The target is the Fe-S cluster assembly protein HesB.

Target sequence: MMQQLKSKIFLRDEAKAWLNRHNGGSEVIRVVPSYAPVGHQCYELYTAYDQTGENLGRVLFDSDGYWIYDGDDLNVIEQEQVAKFIINYVEVL

Starting minibinder sequence: LPKYKETIKIIGVKSLEAKKALKILKKEVEKFRKELEKVKSEEEYEEVQKKMMKARRELGPNIPLGLGRNSVSAMFRPKNNPDARVEVVLRKQ

This is the structural model for those sequences.
């Protein structure tokens, strides 16, 4: 059964995600919507410990909700955590 | 001589299924490693990202892929065990 969500914009504004790191620790990261071609989505990832943070890469979504990670700083499990956070995001209101 | 370190993890996947998954994952990461080594510009890197998104669509939701300037990653997620996976990462030394 496919879990892809077509045409849904996952995040309209920046959100904070809890990320479990491979070294056993965890951290809050900023997930920031950024420019993408029509029908695609791009989310830049930053550490949350200062105003600018360190860039951790980005997650790219196609029009069918398939994703890939672009970066060198997250392992495959961390990439999956972020992508699932984005896909499953529910706005608080 | 390859200048990439290969890291493999197998968690909760039985030997035969893991062997089948590894064959697919190794093929994909090696393919994109070769493409990554040809990249000389940001535009060429973006073309590799587009090829990887196409491959992600063709492989289906159970095989996430990731691309960085210095790494290529792939993972197999069996549907029936959320903690199970096979990971293959090639990382430039």
């Amino acid at each position: 059964m496919m879990q892809q969500l077509k045409s849904k914009i996952f995040l309209r504004d920046e959100a904070k995600a809890w990320l479990n790191r491979h070294n056993g620790g965890s951290e809050v990261i900023r997930v920031v919507p950024s420019y993408a071609p029509v029908g695609h989505q791009c989310y830049e990832l930053y550490t949350a410990y200062d105003q600018t943070g360190e860039n951790l890469g980005r997650v790219l979504f196609d029009s069918d909700g398939y994703w890939i990670y672009d970066g060198d700083d997250l392992n495959v499990i961390e990439q999956e955590q972020v992508a699932k956070f984005i896909i499953n995001y529910v706005e608080v209101l | 001589l390859p200048k990439y370190k290969e890291t493999i993890k197998i968690i909760g996947v039985k030997s035969l299924e893991a062997k089948k998954a590894l064959k697919i994952l190794k093929k994909e990461v090696e393919k994109f490693r070769k493409e990554l080594e040809k990249v000389k510009s940001e535009e060429e890197y973006e073309e590799v990202q587009k090829k990887m998104m196409k491959a992600r669509r063709e492989l289906g939701p159970n095989i996430p892929l990731g691309l960085g300037r210095n790494s290529v990653s792939a993972m197999f997620r069996p549907k029936n065990n959320p903690d199970a996976r096979v990971e293959v990462v090639l990382r430039k030394q």

All structures here are predicted, and every binding outcome is calculated from their interfaces rather than measured.

## Variant 1

The binder mutations R56K, R57E and V89M give a large predicted loss, and the starting design remains the baseline. In helix 2, R56 lies against target Y66 and I68 and hydrogen-bonds to the W67 backbone, while R57 forms a salt bridge with target D62. V89, in strand 4, only grazes target V76. The variant has no reliable modelled placement. Glutamate may repel D62, but its effect is not isolated.

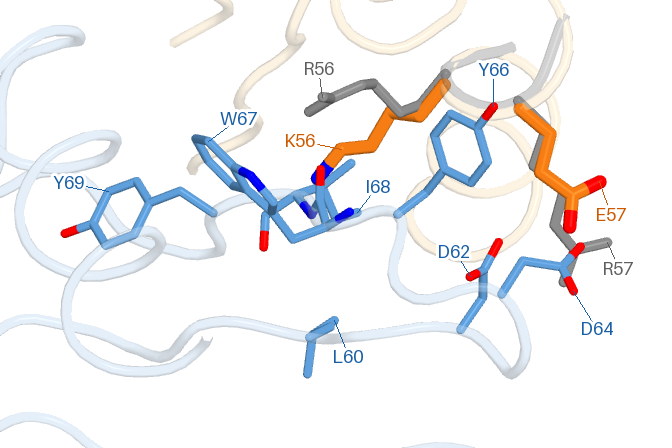
R56K and R57E, overlaid on the baseline pose near target D62, Y66 and I68, with old side chains gray, new ones orange and target residues blue. Only one of the repeated predictions is pictured each time, with dashes for its possible hydrogen bonds; the text counts only contacts that most of the models share.

## Variant 2

With P64M, predicted affinity increases, making this the new baseline. The strand 2 proline touches target W67, whereas the longer, flexible methionine reaches both W67 and E80. Binder E46, Q49 and K50 also gain contact with target V38, although M53 loses target Y66 and W67. The benefit may therefore come partly from a shift across the interface.

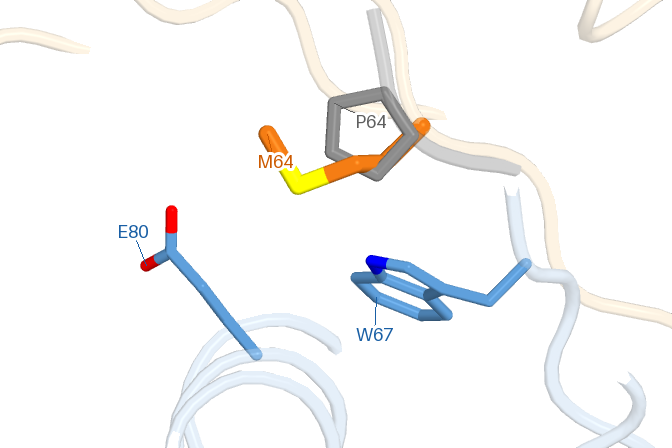
P64M beside target W67 and E80.

## Variant 3

Q49M, M53N and R56L, all in helix 2, are strongly disfavored by the calculation and are discarded. In the baseline, Q49 hydrogen-bonds to target D70, and M53 nestles among target residues including L60, F61 and I68. Polar asparagine probably suits that hydrophobic patch poorly, and leucine cannot reproduce the side-chain hydrogen bond of R56. No dependable complex emerges to test either idea.

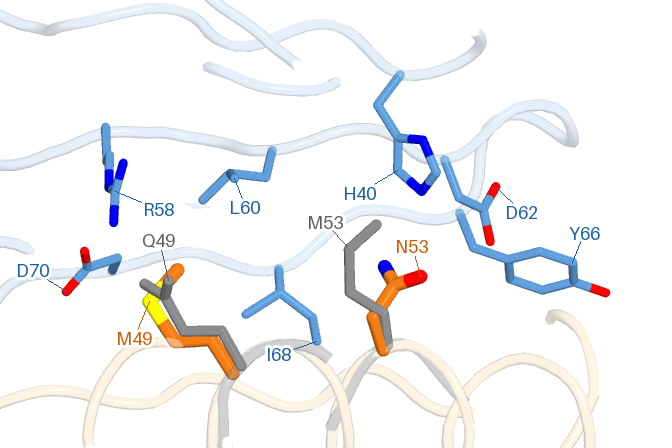
M53N and Q49M near target L60, I68 and D70.

## Variant 4

Combining Y45F, Q49H and R57K in helix 2 sharply decreases predicted affinity, so the baseline stands. Lacking a hydroxyl, F45 loses the hydrogen bond to target D70. H49 still bonds to D70, and K57 keeps salt bridges with target D62 and D64, but binder E46, K50 and M53 all lose target V38. Either the missing bond or the lost packing could matter.

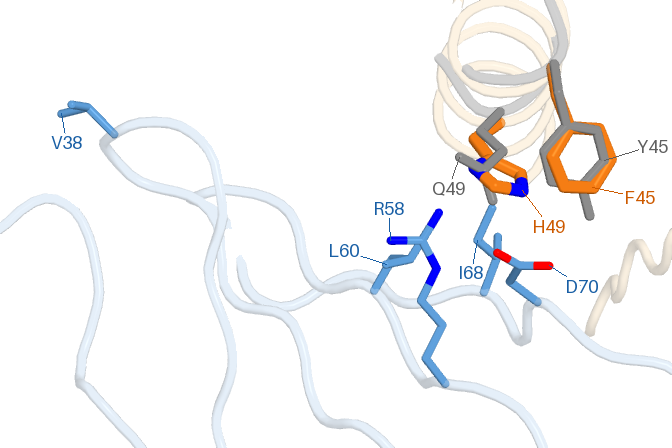
Q49H and Y45F near target V38, L60 and D70.

## Variant 5

R56A, R85Y and E87L produce a large predicted loss and are dropped. Alanine removes most of the side chain that meets target Y66, W67 and I68. The two strand 4 mutations replace residues resting on target I77 and V76. The model cannot position this binder with confidence, leaving each mutation's share unknown.

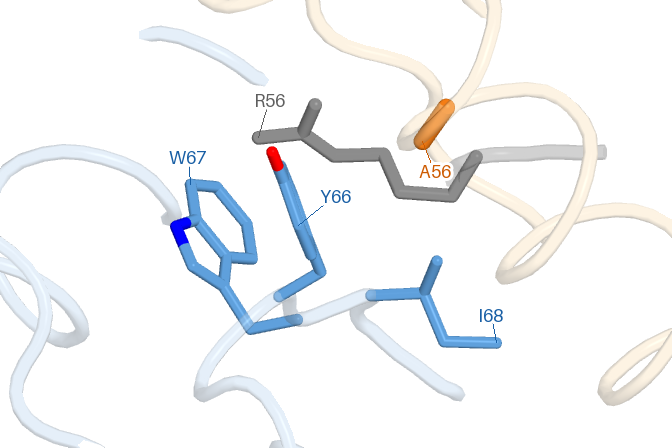
R56A beside target Y66, W67 and I68.

## Variant 6

For M52K, L65N and R77L, predicted affinity falls steeply, and none is kept. Lysine introduces charge where helix 2 meets hydrophobic target I68, and asparagine replaces a strand 2 leucine that has little target contact. In the loop, leucine cannot retain the salt bridge from R77 to target E80. These are only possible causes, since the bound arrangement is uncertain.

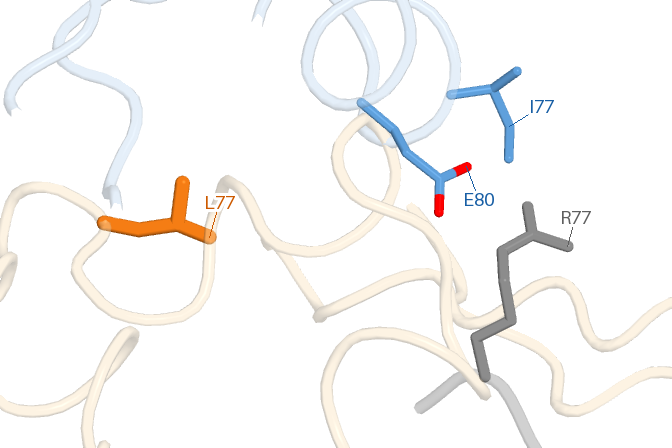
R77L, overlaid on the baseline pose near target I77 and E80.

## Variant 7

R56H, R57D and E87Q are heavily disfavored by the calculation, leaving the baseline in place. No convincing pose is found. Aspartate at 57 would face the acidic target D62 and D64, plausibly turning attraction into repulsion. Histidine at 56 may be too short to reach the target W67 backbone, and E87Q alters a neighbor of target V76.

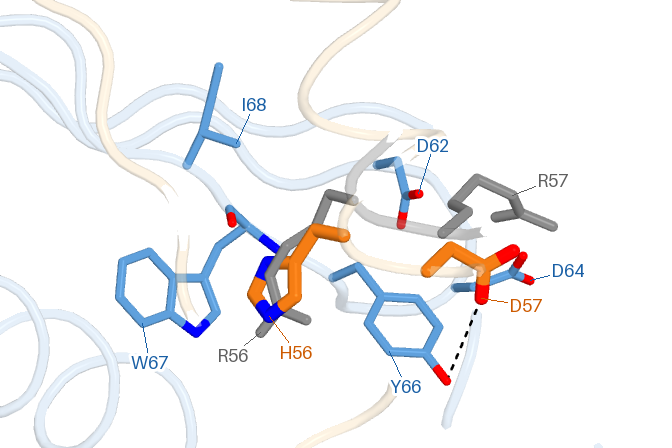
R57D and R56H near target D62, D64 and W67.

## Variant 8

Y45R, A74I and E87A bring a large predicted loss and are set aside. Binder Y45 supplies both packing and a hydrogen bond to target D70, which an opposite charge need not replace. The other mutations add bulk in strand 3 and remove it in strand 4, both near target V76. Without a trustworthy complex, the cause stays open.

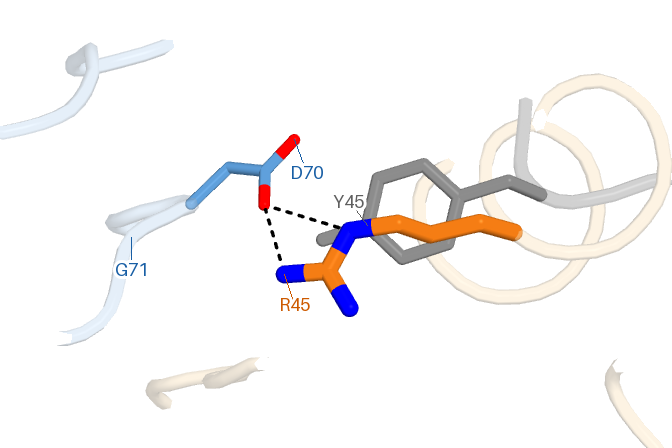
Y45R beside target D70 and G71.

## Variant 9

With I10D, L67I and M75P, predicted affinity decreases greatly, and the baseline holds. Proline removes a backbone hydrogen-bond donor from strand 3, along with a side chain that covers target V76, I77 and E80. I10, in strand 1, has no stable target contact, but charge there might disturb the fold. L67, in strand 2, pairs through its backbone with target Y69 and G71. The variant's own contacts cannot be assigned reliably.

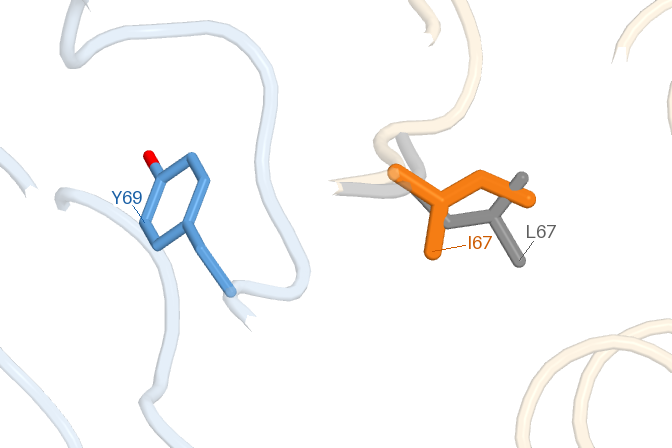
L67I beside target Y69.

## Variant 10

Q49E alone leaves predicted affinity essentially unchanged and is not adopted. The glutamate forms a salt bridge with target R58, but it sits close to the negative D70, to which glutamine hydrogen-bonds. Helix 2 also loses its packing on target V38. The new attraction and these costs may roughly cancel.

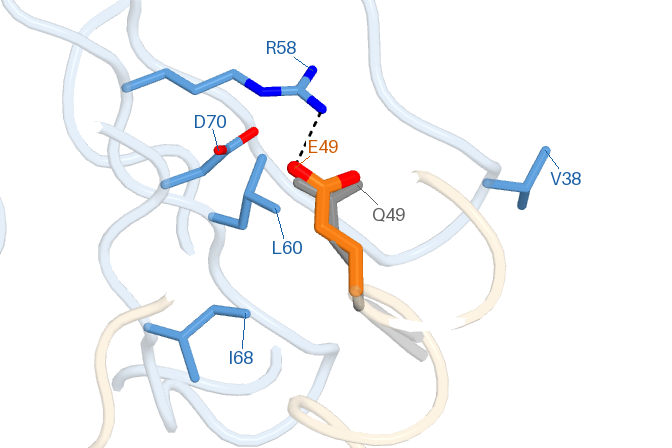
Q49E near target V38, R58 and D70.

## Variant 11

R33K, Q49L and S73T yield a predicted gain and enter the baseline. L49 gives up the hydrogen bond to target D70 but packs against V38, L60 and D70, suggesting that a nonpolar side chain suits this partly hydrophobic site. K33, in helix 1, makes no consistent target contact, and T73, in strand 3, just brushes target V76. Leucine is a plausible contributor, though it is not tested alone.

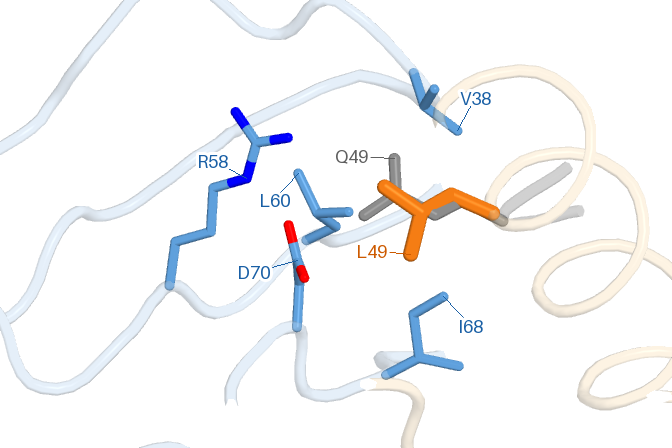
Q49L among target V38, L60 and D70.

## Variant 12

K50W, R69H and R77A cause a large predicted loss and are rejected. In helix 2, bulky W50 meets target P37, H40 and L60 instead of V38, which binder L49 also loses. A77 forfeits the salt bridge to target E80, while binder residues 69 and 71 lose backbone hydrogen bonds to target D72. A new salt bridge from binder E46 to target R58 apparently cannot compensate.

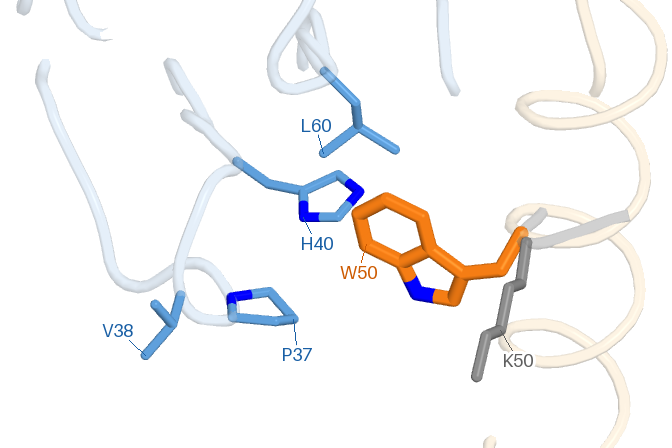
K50W near target P37, V38, H40 and L60.

## Variant 13

R56D, N62Q and L65M are strongly disfavored by the calculation and go no further. Loop residue N62 has no lasting target contact, and L65 only skims target I68 and Y69. Suspicion thus falls on replacing the long, well-packed R56 with a short acid, although the model gives no credible placement to confirm this.

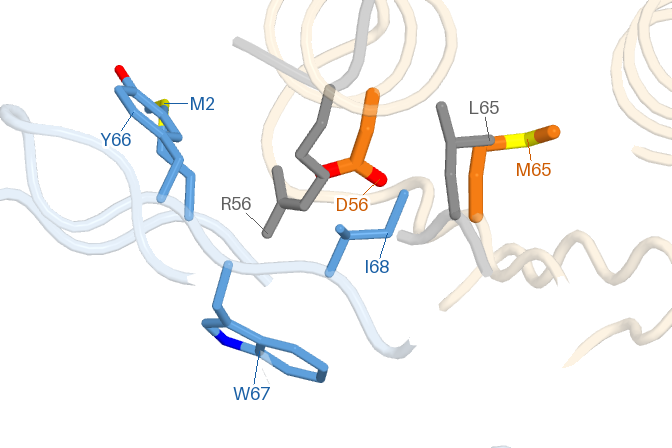
R56D and L65M near target Y66, W67 and I68.

## Variant 14

V29T, L67I and R69N are favored by the calculation, and the baseline takes all three. I67 preserves the backbone pairing with target Y69 and G71, and loop residue N69 preserves the backbone hydrogen bond to target D72. T29, in helix 1, has no regular target partner. Elsewhere, binder L65 regains its backbone bond to target Y69 and T73 settles against target V76. Isoleucine favors strand geometry and may help align the pairing, though it does not rescue variant 9.

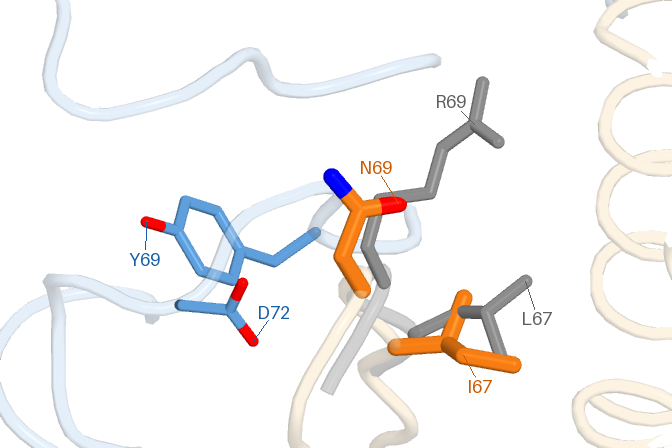
L67I and R69N beside target Y69 and D72.

## Variant 15

K33R, M64P and N69R restore three starting residues with no appreciable change in predicted affinity, and the baseline is retained. P64 keeps target W67 but loses E80, R69 still bonds to target D72, and binder G68 gains a backbone bond to target G71. The predicted advantage of M64 in variant 2 may depend on context or be offset here.

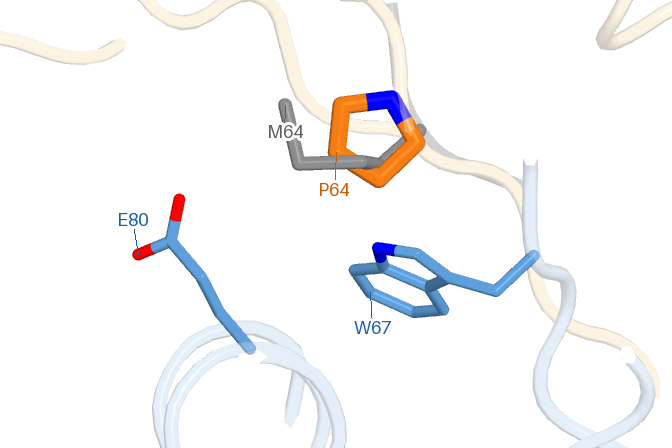
M64P beside target W67 and E80.

## Variant 16

N69H is about neutral in the calculation, so N69 stays. Histidine maintains the backbone hydrogen bond to target D72, as asparagine and arginine do, which probably explains the tolerance. Histidine alone is therefore an unlikely cause of the predicted loss in variant 12.

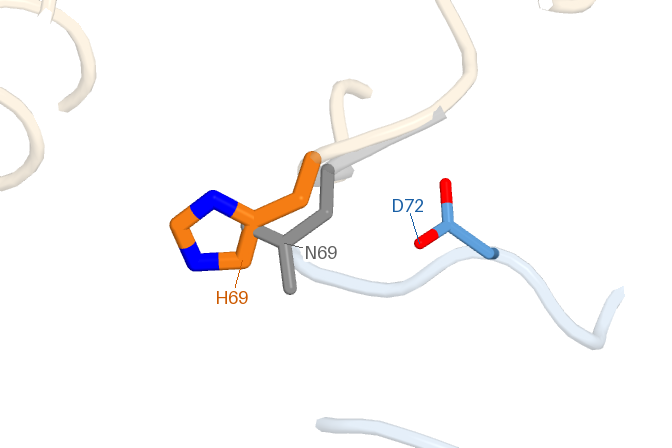
N69H beside target D72.

## Variant 17

After P61N, predicted affinity is much the same, and the mutation is not carried forward. The loop proline scarcely reaches target Y66, whereas asparagine packs against it. The contacts do not explain why this brings no benefit.

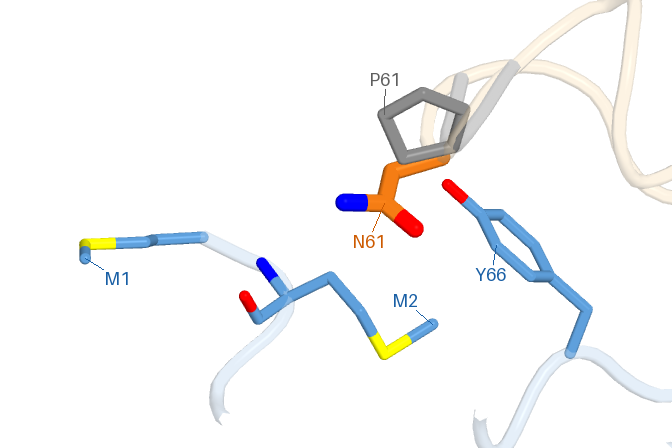
P61N near target M1, M2 and Y66.

## The resulting design

Variant 14 is the best overall, with a confidently modelled interface and a large predicted gain over the start. It carries V29T, R33K, Q49L, P64M, L67I, R69N and S73T.

Final sequence: LPKYKETIKIIGVKSLEAKKALKILKKETEKFKKELEKVKSEEEYEEVLKKMMKARRELGPNIMLGIGNNSVTAMFRPKNNPDARVEVVLRKQ

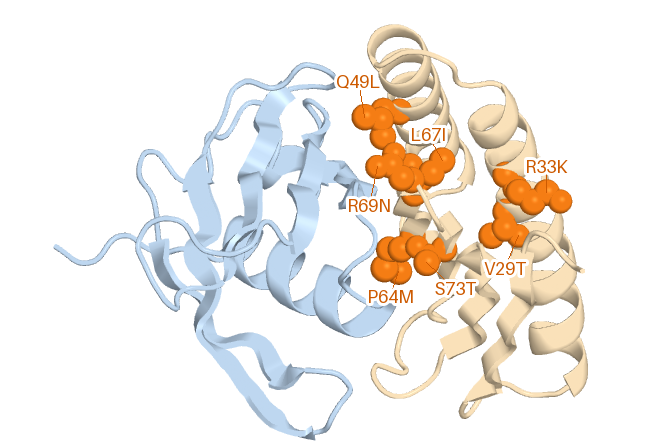
The final complex, with the target pale blue, the binder pale orange and side chains that differ from the start as orange spheres.

The predictions favor a binder that combines helix packing with strand pairing. On helix 2, they favor nonpolar L49, M52 and M53 over the target patch formed by V38, L60, F61 and I68. Around these, Y45 hydrogen-bonds to target D70, R56 spans target Y66 to I68, and positive R57 complements target D62 and D64.

The binder backbone at 65 and 67 pairs with target Y69 and G71, and residues 69 to 71 hold target D72. A strand-compatible residue suits 67, while 69 accepts several polar side chains and 64 accepts methionine or proline. Binder T73, M75, R85 and E87 cover target V76 and I77, and R77 supplies a positive charge for target E80.

The calculation disfavors combinations that replace R56 or Y45, make 57 acidic, put polar residues at 52 or 53, place tryptophan at 50 or proline at 75, or remove the charge at 77. Each warning rests on mutations made together, so the cost of any single one remains an inference.